# Antibody Fv variants against Phage integrase-like SAM-like

The target is Phage integrase-like SAM-like, from Actinomycetes.

Target sequence: MHVQRVALPGSRVDSWTVLGVDDAPVEPVERYLAYLSDIERSPNTVKAYAHDLKDYWVFLGWRGLDWREVRLEDIGEFVAWLRLSPAGRDGRVAVLPSVEPAVSASTVNRKLSALAAFYAYQVRHGVDLGELLTTWGPRSG

Starting Fv, numbered sequentially along each chain: VH: QITLKESGPTLVKPTQTLTLTCTVSGFSLTSAFVHWIRQPPGKALEWLGVINNNDFKIYNAAFMSRLTITKDNSKNQVVLTMNNMDPVDTATYYCARSQIRRRYFDYWGQGTLVTVSS VL: DIQMTQSPSSLSASVGDRVTITCKASQDFSKYLAWYQQKPGKAPKLLIYDASNRFTGVPDRFSGSGYGTDFTFTISSLQPEDIATYFCQQYLVPPITFGQGTKLEIK

All structures and effects on binding here are a prediction model's estimates, and none has been measured.

## Heavy N53Q

For the heavy N53Q design, we'd expect binding to be much stronger than that of its parent, the starting Fv. In CDR-H2, N53 only grazes target G64. Glutamine rests against that glycine and hydrogen-bonds to its backbone, and heavy F33 gains contact with target W62. The extra methylene probably brings the amide within reach of the main chain, the only polar partner a glycine offers. This design becomes the parent.

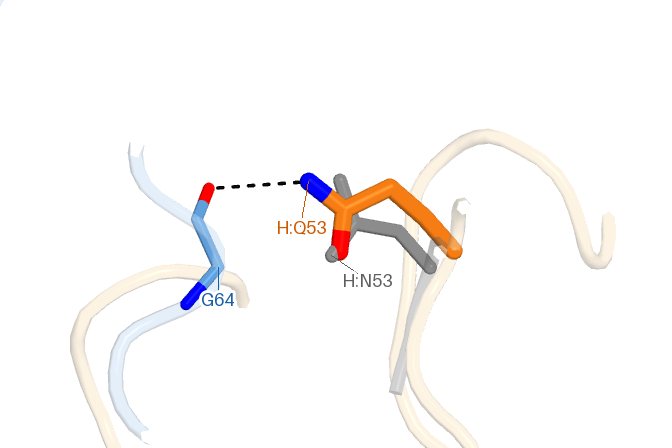
Heavy N53Q beside target G64, with the old side chain in gray, the new one in orange and the target in blue. The close-ups each come from a single predicted structure, whose polar contacts are dashed; only those that persist from model to model count as bonds in the text.

## Light Q27F + P94L

Built from the parent, light Q27F + P94L is predicted to be a far weaker binder. In the parent, Q27 in CDR-L1 lies against target L84, and P94 in CDR-L3 against target W62. The variant cannot be placed reliably on the target. Losing proline's rigid ring may loosen the loop beside W62, but either swap could be responsible. Neither is kept.

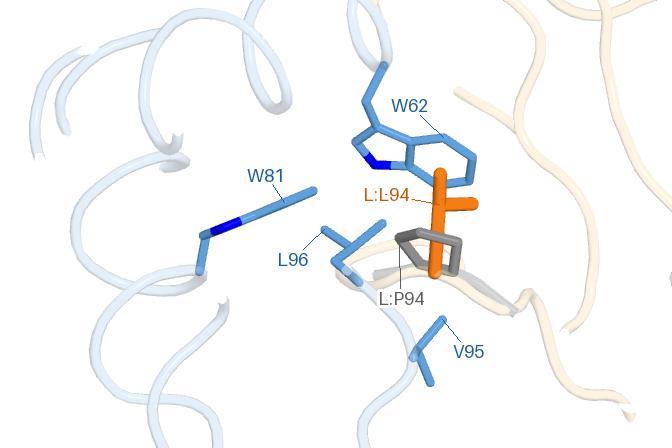
Light P94L, overlaid on the parent's pose, with target W62, W81, V95 and L96.

## Light V93L + P95E

With light V93L + P95E in CDR-L3, modelled binding appears greatly diminished. Light V93 touches target W81 and L84, whereas leucine keeps L84 and trades W81 for target G88. Light position 95 makes no lasting contact as either residue.

The Fv shifts: heavy F33 and W47 lose target W62, while heavy F56 gains it and leaves target M1. The proline may support the interface by shaping the loop, though its effect cannot be separated from the leucine's. The parent stays.

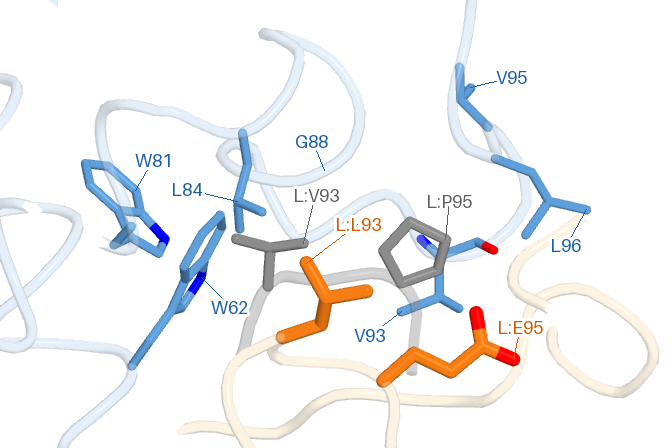
Light V93L + P95E with target W62, W81, L84, G88, V93, V95 and L96.

## Heavy R103E + light P95E

Once heavy R103E + light P95E is in the sequence, predicted affinity is much lower. R103 in CDR-H3 contacts target W62 and R63 and forms a salt bridge with target E77, although its positive charge sits near that of R63. Glutamate would remove this repulsion but could create another with E77. No dependable pose emerges to check that, and light P95E might account for the drop by itself. Both swaps are discarded.

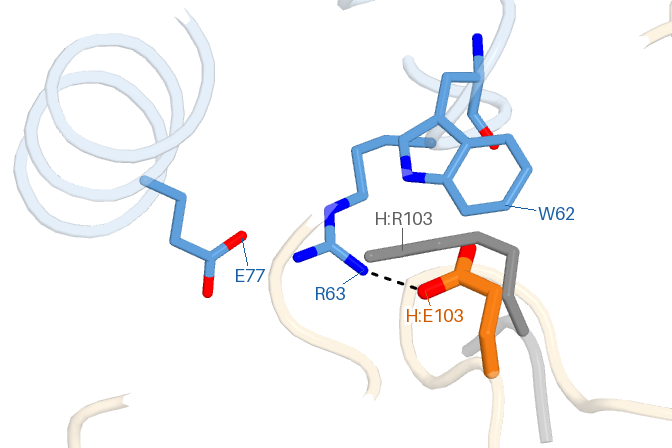
Heavy R103E with target W62, R63 and E77.

## Heavy R103G

We'd expect heavy R103G to bind more strongly than the parent. Glycine gives up the salt bridge to target E77 and the packing against target W62, and only brushes target R63. As the pose adjusts, light Y91 gains a backbone hydrogen bond to R63. Heavy R101 loses its own backbone hydrogen bond to R63, along with their close approach of like charges. Less crowding and positive charge around R63 plausibly outweigh the lost contacts. The swap is carried forward.

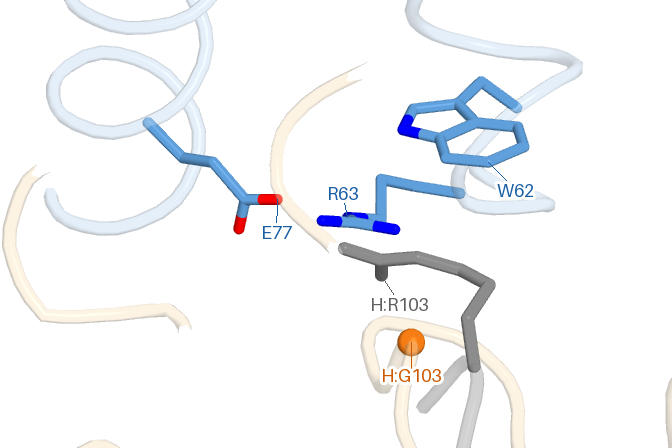
Heavy R103G with target W62, R63 and E77.

## Light D28E

The light D28E design is computed to be neither stronger nor weaker than its parent. D28 in CDR-L1 skims target R83 and L84, and glutamate skims only L84. Lengthening an acid at the rim seems to add nothing useful, and D28 stays.

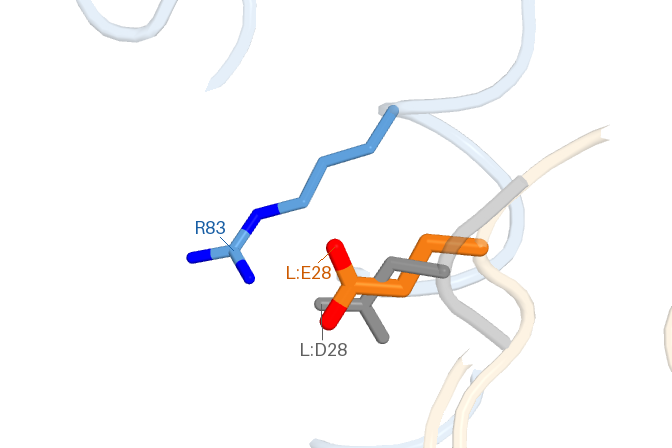
Light D28E near target R83.

## Heavy G103N

In the presence of heavy G103N, predicted binding appears essentially unaffected. Where glycine hardly reaches target R63, asparagine leans on target W62 and hydrogen-bonds to its backbone. Heavy R101 gains a backbone hydrogen bond to R63, and light Y32 a hydrogen bond to target E77. In exchange, heavy F33 loses W62 and light Y91 loses its bond to R63. The gains and losses may simply cancel, and the parent keeps glycine.

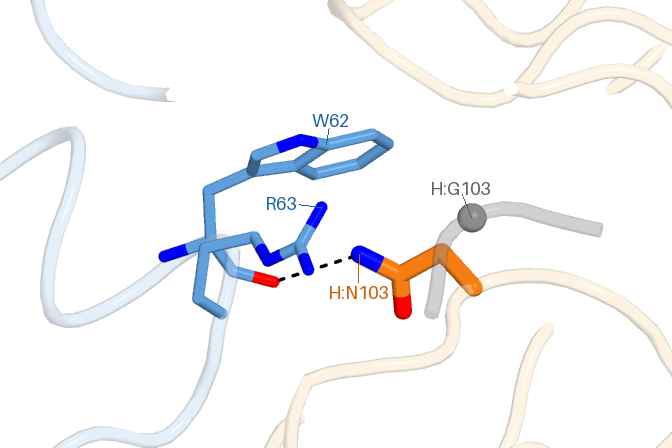
Heavy G103N with target W62 and R63.

## Heavy F33L + light V93F

With heavy F33L + light V93F in place, affinity is predicted to be higher. In CDR-H1, leucine retains F33's contacts with target R63 and G64 but lets go of target W62, which heavy V50 now meets. In CDR-L3, phenylalanine keeps valine's contacts with target W81 and L84 and extends to S85. Light L92 also reaches target E77, while heavy R102 comes near the like charge of target R71.

The aromatic ring may cover the hydrophobic W81 and L84 patch more fully, but neither swap is tested alone. Both pass into the new parent.

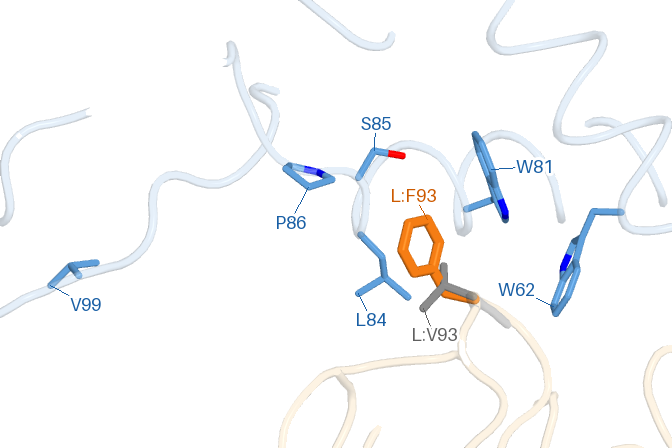
Light V93F with target W62, W81, L84, S85, P86 and V99.

## Heavy F56W

For heavy F56W, we'd expect much weaker binding than the parent's. F56 in CDR-H2 nestles against target M1, V58 and G61, and the tryptophan variant has no trustworthy pose. The larger indole may not fit a surface that suits a phenyl ring. F56 is retained.

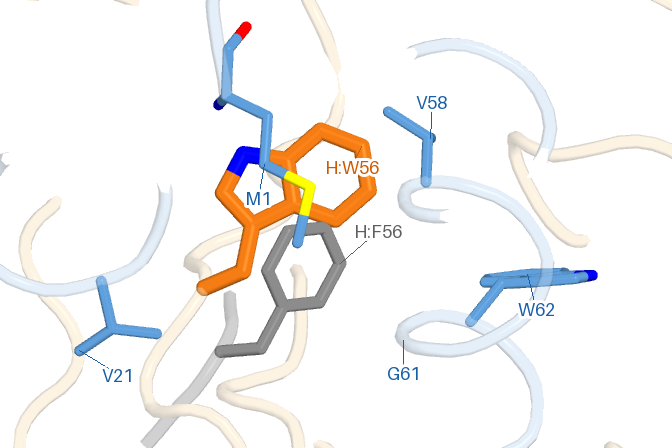
Heavy F56W, overlaid on the parent's pose, with target M1, V21, V58, G61 and W62.

## Heavy G103A

Made from the same parent, heavy G103A is modelled as by far the weaker binder. Alanine replaces glycine's faint touch on target R63 with packing against target W62. Light Y91 loses its backbone hydrogen bond to R63 and heavy F56 loses target V58, although heavy R102 moves clear of target R71.

The contacts do not fully explain so large a drop, since asparagine also costs the Y91 bond and is tolerated. Asparagine may compensate with hydrogen bonds that a methyl group cannot make, or the present parent may be less accommodating. Glycine stays.

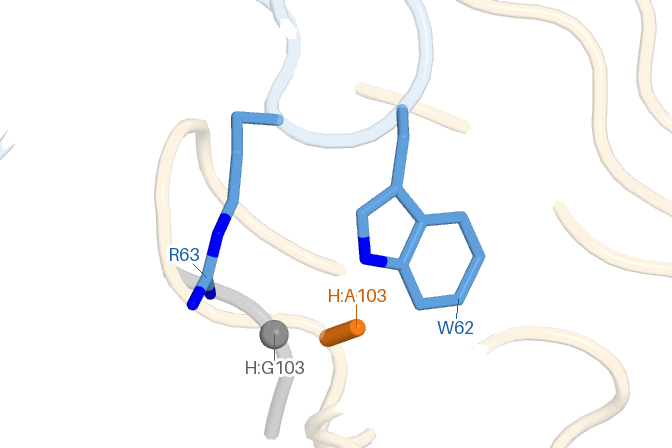
Heavy G103A with target W62 and R63.

## Heavy G103R

With heavy G103R, computed binding appears sharply diminished. Glycine makes only marginal contact with target R63, and restoring arginine leaves the complex without a reliable arrangement. A bulky cation beside R63 is the likely problem, in line with the earlier comparison of these two residues. The swap is not kept.

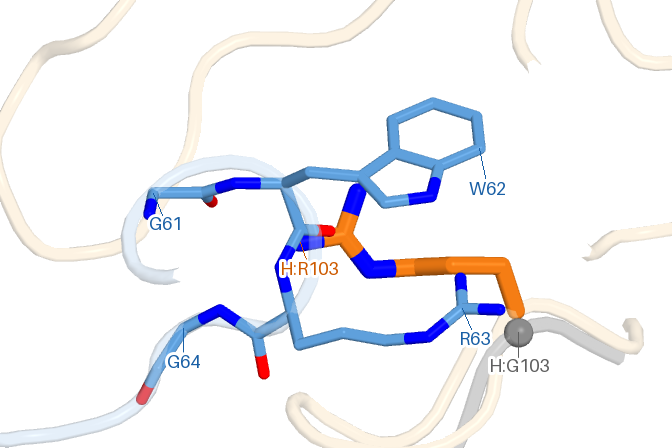
Heavy G103R, overlaid on the parent's pose, with target G61, W62, R63 and G64.

## Heavy F56V + I58K

Once heavy F56V + I58K enters CDR-H2, expected affinity is far lower. The parent's F56 covers target M1, V58 and G61, and its I58 sits against target W62. The variant's placement is too uncertain to give new contacts. Valine may be too short to replace the ring, and lysine brings a charge to a hydrophobic contact, but their separate costs are unknown. The parent is unchanged.

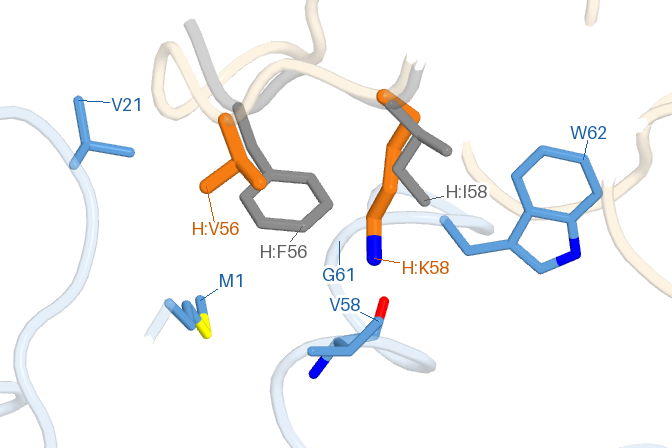
Heavy F56V + I58K, overlaid on the parent's pose, with target M1, V21, V58, G61 and W62.

## Heavy R102H

We'd expect heavy R102H to bind on par with the parent. R102 in CDR-H3 forms a salt bridge with target E73 but also lies near the positive target R71. Histidine has neither interaction and just grazes target R63. Removing an attraction and a repulsion together probably changes little overall, and R102 stays.

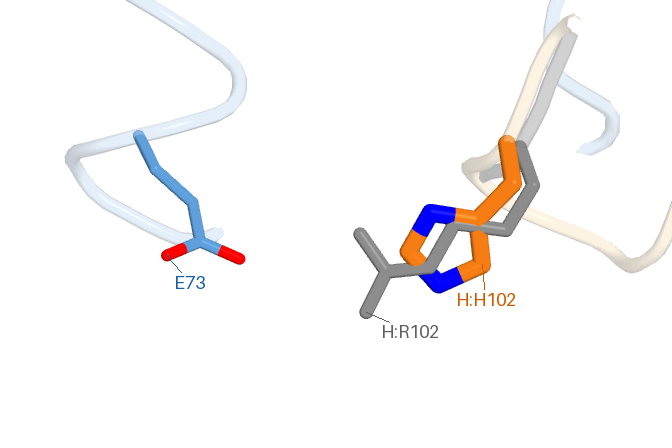
Heavy R102H near target E73.

## Light P94A

The light P94A design is predicted to be a much weaker binder than its parent. Proline rests on target W62, and with alanine no convincing pose is found. This single swap suggests that the ring matters for packing, for holding CDR-L3 in shape, or both, which also fits the result for light Q27F + P94L. Proline is retained.

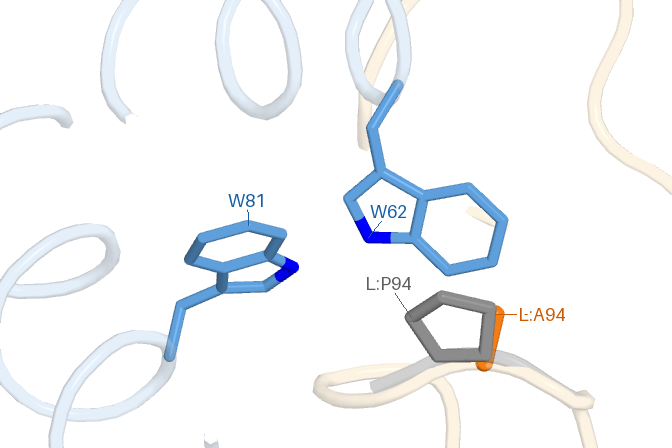
Light P94A, overlaid on the parent's pose, with target W62 and W81.

## Heavy R102T + light F93I

In the presence of heavy R102T + light F93I, modelled binding appears about the same. Threonine sheds both the bridge to target E73 and the repulsion from target R71, and scarcely meets target R63. Isoleucine holds target W81 and L84 but loses S85, and light L92 loses target E77. Unless the swaps offset each other, the S85 contact seems dispensable. Neither is adopted.

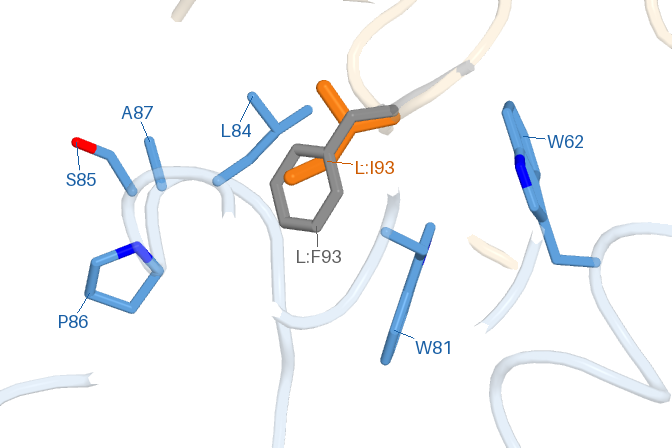
Light F93I with target W62, W81, L84, S85, P86 and A87.

## Heavy F33L + N53Q + R103G + light V93F

The best design overall carries these swaps and is predicted to bind far more strongly than the starting Fv.

Final sequence: VH: QITLKESGPTLVKPTQTLTLTCTVSGFSLTSALVHWIRQPPGKALEWLGVINQNDFKIYNAAFMSRLTITKDNSKNQVVLTMNNMDPVDTATYYCARSQIRRGYFDYWGQGTLVTVSS VL: DIQMTQSPSSLSASVGDRVTITCKASQDFSKYLAWYQQKPGKAPKLLIYDASNRFTGVPDRFSGSGYGTDFTFTISSLQPEDIATYFCQQYLFPPITFGQGTKLEIK

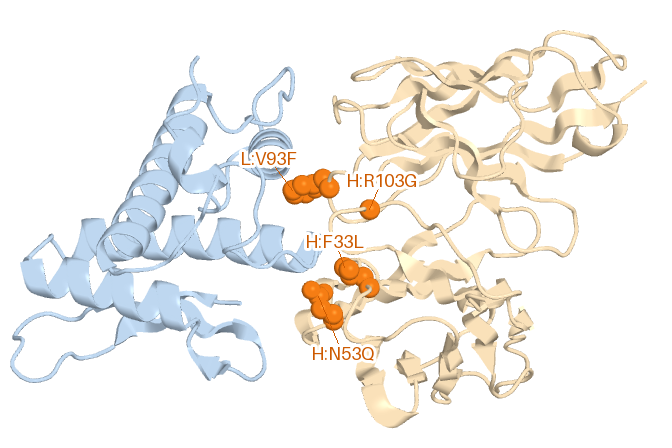
The final complex, with the target in pale blue, the binder in pale orange and the side chains that differ from the start as orange spheres.

The predictions favor a binder that surrounds target W62 with nonpolar side chains, here heavy W47, V50 and I58 and light P94 and I96. The neighboring target backbone suits amides: heavy N52 bonds to G61, and glutamine at heavy 53 reaches G64. Target W81 and L84 take hydrophobic partners at light 92 and 93, with phenylalanine or apparently isoleucine at 93. Heavy R101, never varied, supplies a salt bridge to target D74.

The predictions also favor phenylalanine at heavy 56 and glycine at heavy 103, where asparagine is comparable in the one background tested. Heavy 102 and light 28 tolerate the swaps tried. They disfavor arginine or alanine at heavy 103, tryptophan at heavy 56 and loss of light P94. Charges at heavy 58 or light 95 also look best avoided, though that evidence comes only from paired swaps.